Minibinder designs against YceD from an Oceanospirillaceae bacterium

The starting design is a 73-residue minibinder that lays two helices against the large ribosomal RNA subunit accumulation protein YceD. The target sequence may represent one domain of that protein.

Target: MFETPLPPFLDPRKLCDGQQTITGYVELVSLAGFCSYLQSDQGRVSVELHFARDNAHRPVITGKSSIEGVQIACQRCLDAISLDIMADINVAIVLTEEQADNLPTEYDPWLLEDKKLAMNEFIDHEMILNIPIVAYHSDCEVTSNFGGKETVQEKPNPFEGLQALLQKD

Starting binder: PSEDEMELMRYMMARGRVQQEIAAAEAQLAEAQAQPPTEETKAQIKALKAIIRFLKRLYKPAEWRIKRVMARM

Co-folded model of the target and the binder:
Amino acid sequence: MFETPLPPFLDPRKLCDGQQTITGYVELVSLAGFCSYLQSDQGRVSVELHFARDNAHRPVITGKSSIEGVQIACQRCLDAISLDIMADINVAIVLTEEQADNLPTEYDPWLLEDKKLAMNEFIDHEMILNIPIVAYHSDCEVTSNFGGKETVQEKPNPFEGLQALLQKD
Amino acid sequence: PSEDEMELMRYMMARGRVQQEIAAAEAQLAEAQAQPPTEETKAQIKALKAIIRFLKRLYKPAEWRIKRVMARM
């Protein structure tokens, strides 16, 4: 077993200088944003990150984060779907929005607002942005005529889980 | 659809979800701010502001990813 908890904070530029690799996990429940889209909060996101500088000396983070068998509500009928979610990470650390706008198209920018990278925020974004576009059963329209509009009631309420997690620190 | 097209749609869906959630939270914030100040109203305003801040911080990365996928296509 090689999985350990990720450190909560990392200095990404220092790790890039050392060409470090970090492996471990993040508890699903600690990903407040990602967890708010799910029907469960149990499980671990597996993470492997490689820190390096590219030929232009940019700090770059590559790797993967993944979780299997998460439950997400179908967008039409609100019954749960079980999905595997994986993010391929290819991020360049930038210090300004102008740097982000001018970054080579092969990288996704990460605007570093502090000296350290908050790992749960970083992984939270990666997982949210990789939720598959097919988040509903293919044939659930049979029973979800105006029931598909019931997703409006569920969608306006994703805040409840997120709000609770953010406030209860 | 190609891998790039699927990726683009995924980021556009995420951006759309976040945009709708921001609009809903801003409407709720405006309603709460129009109420007499109570401890419950103050707590609701604080929570809604935190949610809006989180969502806005997610919106920009979604925009950047959309732009970058489109540039590759």

All structures and binding outcomes here are computed, and none is measured in the lab.

On the binder's first helix, R10 hydrogen bonds to target L129 and N130, M9 and M13 rest on target I133, and R17 and E21 meet target Y37. On the second, F54 and L58 cover a patch formed by target G33, H125, I128 and L129. Binder R57 and R65 pair with acidic side chains, while W64 and R68 lie along the target stretch from E97 to L111. Each mutant is made from the best design so far, called the parent, and compared with it.

The binder is first altered by R10H, and its predicted grip on the target loosens. Histidine keeps the hydrogen bond to the backbone of target L129 but loses the one to N130, along with the packing against I131. Arginine's length and flexibility may suit this stretch better than a short, rigid ring. R10 stays.

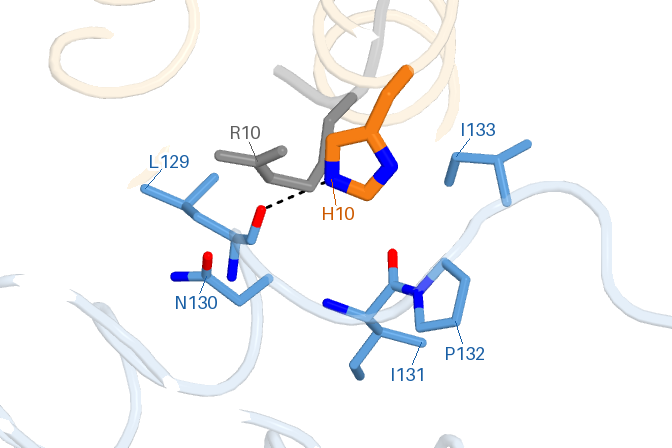
R10H beside target L129 to I133, with the old side chain in gray, the new one in orange and target residues in blue. Throughout, dashed lines are the polar contacts of just the one model drawn; the description keeps to bonds found in a majority of the models.

The expected effect of I51A on affinity is negligible. This second-helix isoleucine only grazes target L166, and alanine makes no lasting contact, so there is probably little to lose. The parent is unchanged.

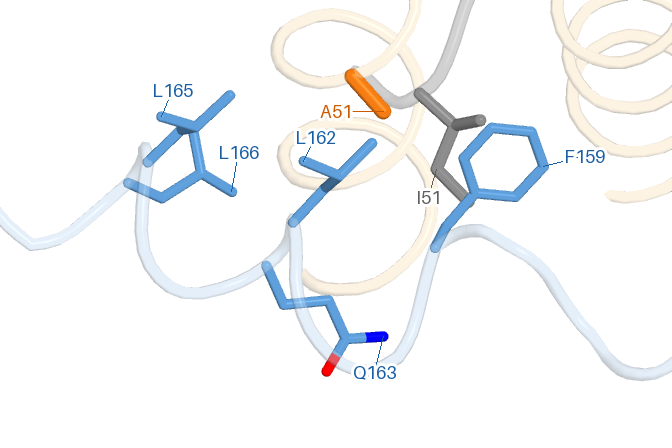
I51A near target F159, L162, L165 and L166.

For this binder, A43Q is predicted to be binding-neutral. Neither side chain engages the target from this spot on the second helix, which likely explains the indifference. The swap is not kept.

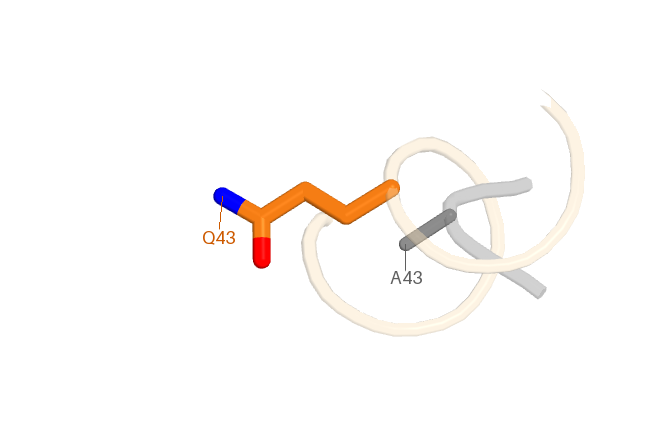
A43Q, with no target residue close enough to draw.

With Q28Y and F54I together, predicted affinity sinks far below the parent's. In the parent, Q28 on the first helix only brushes target F159, while F54 sits against target G33 and I128. The mutant cannot be placed on the target with confidence, so there are no new contacts to read. Losing the flat aromatic ring is a plausible cause, but the added bulk at position 28 could also contribute. Both swaps are dropped.

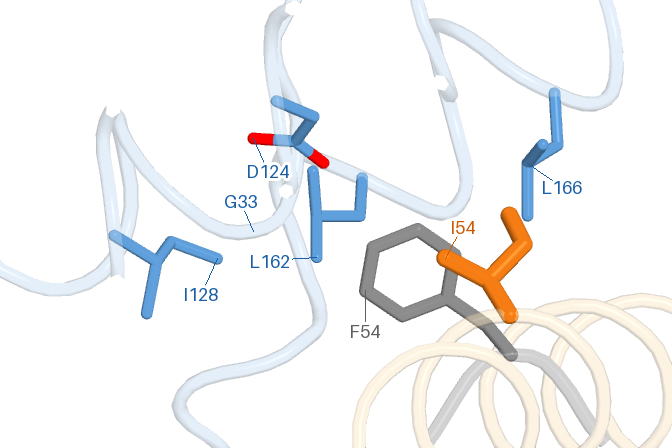
F54I among target G33, D124, I128, L162 and L166.

The combined change E21M, P61Q and W64L helps predicted binding, and the binder shifts its pose. Position 21 gives up a hydrogen bond to target Y37, and the methionine settles against target A32, G33, S36 and F159, a largely nonpolar setting. P61 had only skimmed target H125 and L129. Glutamine there packs against target W110, L111 and H125, and hydrogen bonds to H125 and the backbone of L111. Removing a proline may also steady the second helix. L64 keeps the contacts with target A100 and P109 but loses the rest of tryptophan's, including a hydrogen bond to D101. No swap can be credited separately, and all three enter the new parent.

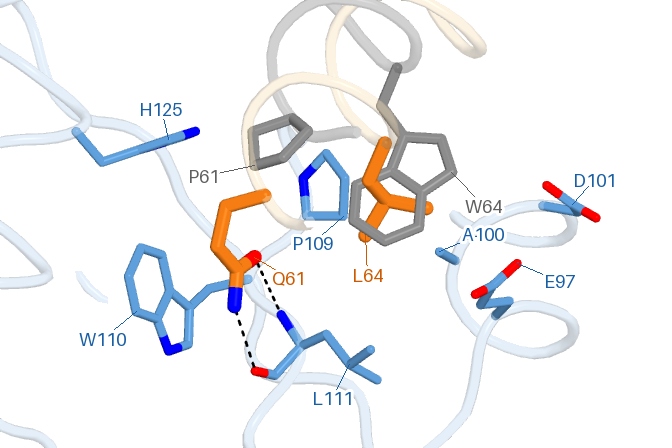
W64L and P61Q beside target E97, A100, D101, P109, W110, L111 and H125.

The mutant carrying R10T and A62L shows much poorer predicted binding. Threonine still touches target I133 but loses the hydrogen bond to the L129 backbone. On the second helix, leucine packs against target L129, where alanine had only glanced off H125. The result agrees with R10H in suggesting that position 10 needs reach, although crowding by L62 could share the blame. Neither swap is retained.

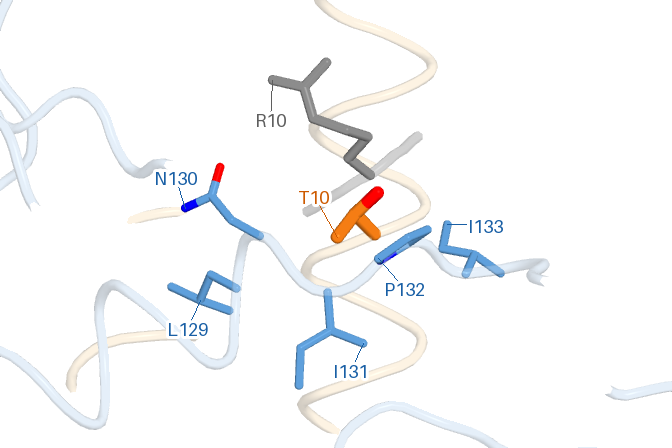
R10T next to target L129, N130, I131, P132 and I133.

The binder is next altered by R17N, which tightens its modelled grip. In the parent, this first-helix arginine lies on target Y37 and hydrogen bonds to the backbone of S36. Asparagine hydrogen bonds to Y37 itself and packs against both Y37 and Y136. A compact amide seems to fit these tyrosines better than a long charged chain, even though binder M13 loses contact with target I131 and I133. N17 is carried forward.

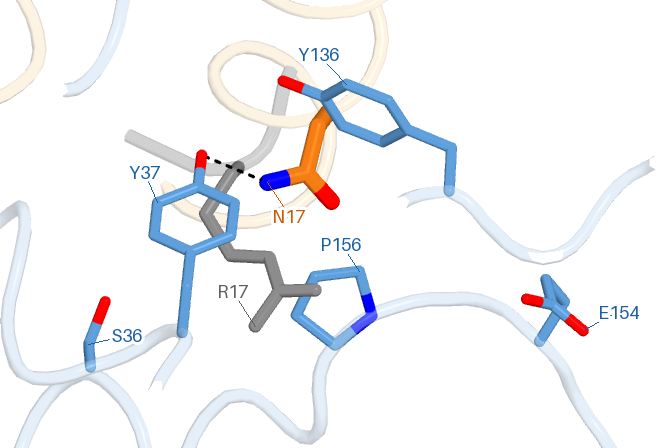
R17N with target S36, Y37, Y136, E154 and P156.

No effect on affinity is expected from K67H. The lysine, late in the second helix, forms a salt bridge with target D101, and histidine makes no stable contact in its place. The bridge apparently adds little, as is common for charge pairs exposed to water. The parent keeps K67.

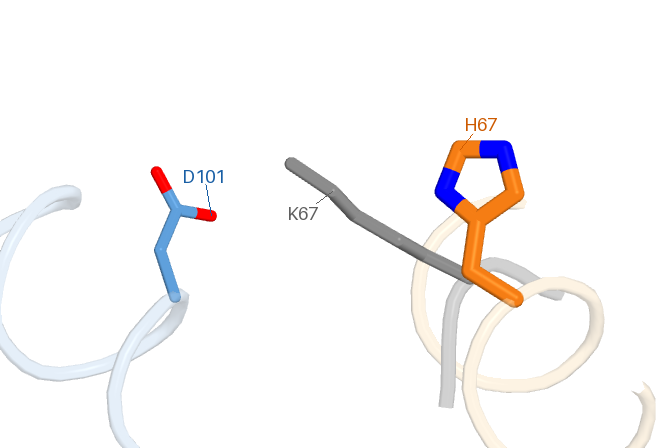
K67H near target D101.

For this binder, pairing A14D with Q20M is predicted to hinder binding severely. Both sit on the first helix, where A14 lightly touches target L129 and Y136, and Q20 lightly touches target K155. No reliable binding arrangement emerges for the mutant. Forcing a carboxylate against a leucine and a tyrosine could be costly, but the effect of M20 cannot be separated out. Both are discarded.

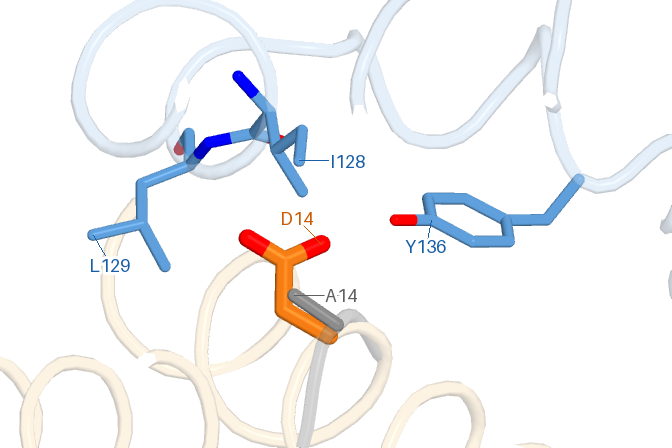
A14D near target I128, L129 and Y136, with the mutant laid onto the parent's pose.

The A62S mutant's predicted affinity stays about level with the parent's. Alanine is at the edge of contact with target L129, whereas the serine residue hydrogen bonds to target H125 through its backbone. Binder R72 also gains a salt bridge with target D108. The contacts do not explain why these additions bring no benefit. The position appears to tolerate either small residue, and A62 remains.

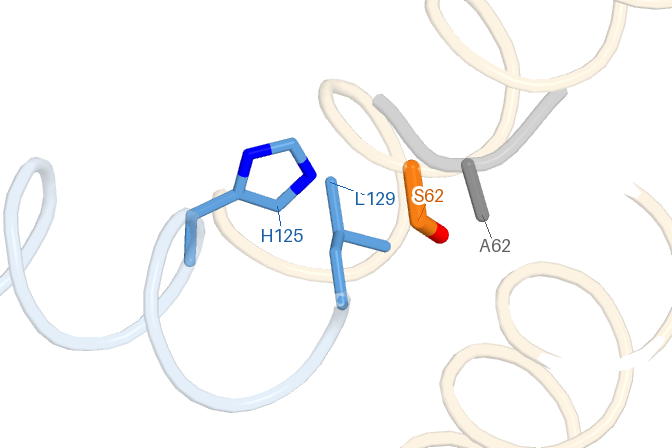
A62S beside target H125 and L129.

Changing I51A and R68K together helps binding in the prediction. In this parent, I51 packs against target L162 and L166, and alanine meets L162 and L165 instead. Near the end of the second helix, R68 hydrogen bonds to the backbone of target A100, L103 and P104. Lysine bonds to the backbone of A100, D101 and L103 and keeps the packing on L103 and P109. Its compact ammonium group may suit the carbonyls gathered where this target helix ends. I51A alone made little difference earlier, which points toward K68, but that was in a different parent and pose, so the credit remains uncertain. Both swaps are adopted.

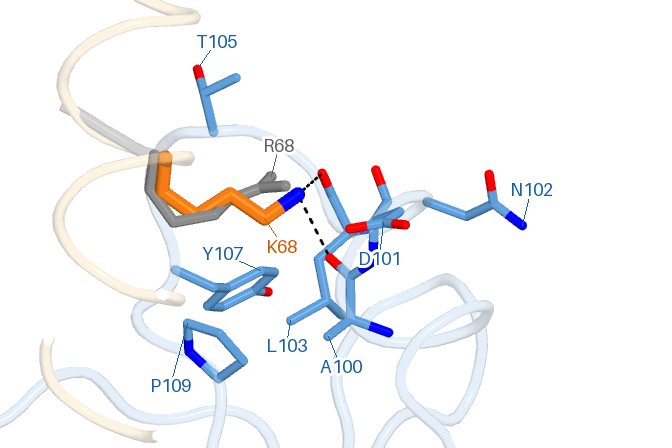
R68K against target A100 to L103, T105, Y107 and P109.

The K46H mutant shows essentially unchanged predicted binding. Lysine, early in the second helix, rests against D169, the last residue of the target sequence, and histidine lets that contact go. A touch on a probably mobile chain end seems to be worth little. K46 stays.

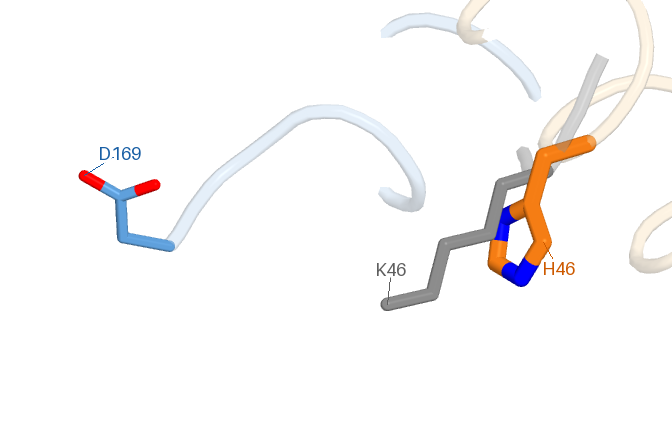
K46H near target D169.

The binder is then altered by F54L, and its predicted hold weakens sharply. Phenylalanine spans target G33, E121, D124, H125 and I128, but leucine reaches only E121. The pose shifts, and binder R10 and R57 lose their hydrogen bonds to target N130 and L111, respectively. This single swap suggests that being hydrophobic is not enough here. The broad ring appears to fill the patch and seat the helix, which would also fit the earlier mutant containing F54I. F54 is retained.

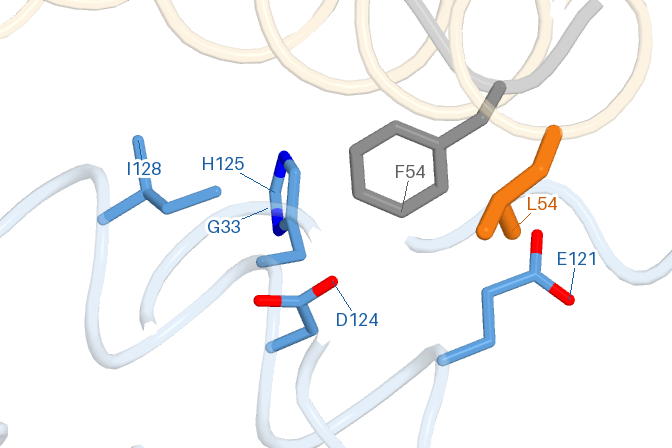
F54L among target G33, E121, D124, H125 and I128.

The computed effect of Q44V on affinity is close to none. Neither glutamine nor valine holds a contact with the target from this part of the second helix, so the added hydrophobicity probably has nothing to act on. The swap is left out.

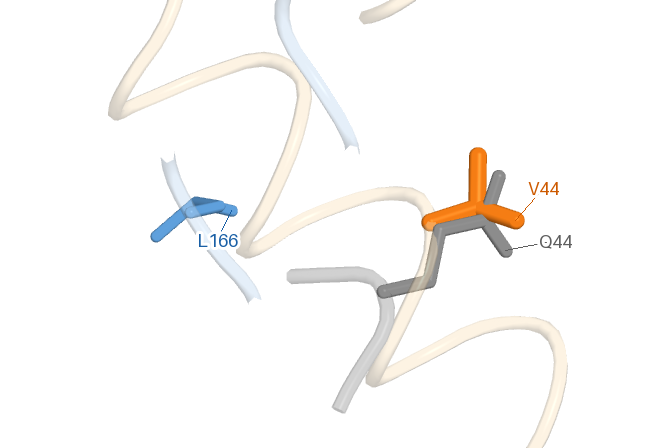
Q44V with target L166 nearby.

For this binder, K46E with R57D is expected to hinder binding. E46 loses the contact with target D169. R57, in the middle of the second helix, had formed salt bridges with target E113 and E121, hydrogen bonded to the L111 backbone and packed on W110. Aspartate gives these up and puts a negative charge beside both glutamates, and the pose shifts. Since K46H lost the D169 contact harmlessly, R57D is the likelier cause, though an acid at position 46 is not tested alone. Neither swap is kept.

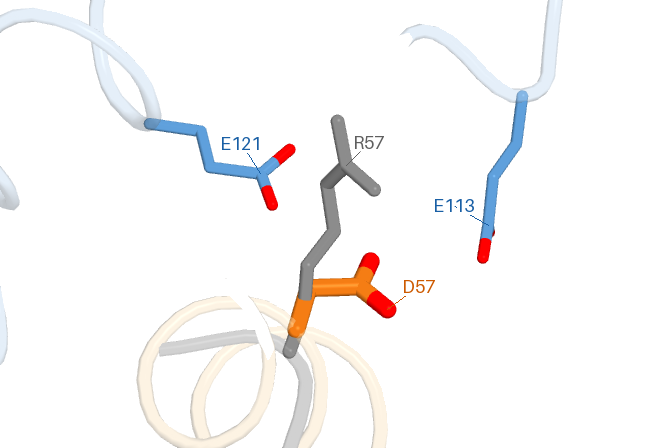
R57D beside target E113 and E121, with the parent laid onto the mutant's pose.

The best design overall carries R17N, E21M, I51A, P61Q, W64L and R68K. It is predicted to bind far better than the starting design, and its interface is modelled with confidence.

Final binder: PSEDEMELMRYMMARGNVQQMIAAAEAQLAEAQAQPPTEETKAQIKALKAAIRFLKRLYKQAELRIKKVMARM

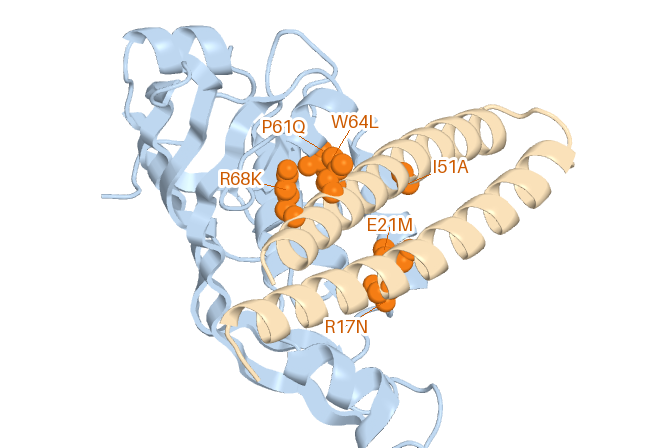
The whole final complex, with the target in pale blue, the binder in pale orange and the side chains that differ from the start as orange spheres.

Against this target, the predictions favor a phenylalanine at binder position 54, covering target G33 and the helix face from E121 to I128, with L58 alongside. They favor a long arginine at 10 for target L129 and N130, and a compact amide at 17 for target Y37 and Y136. These preferences rest on single swaps. Combined swaps also support a positive residue at 57 facing target E113 and E121, a lysine at 68 for the backbone around target A100 to L103, and the set of M21, Q61 and L64, in which glutamine bonds to the target backbone at P109 and L111.

The predictions argue against shorter side chains at binder position 10 and against trading the ring at 54 for a branched aliphatic group. Less directly, they warn against acids at 14 or 57 and bulk at 62. The swaps tried singly at 43, 44, 46 and 67 barely move predicted binding, so these look like the positions with the most freedom.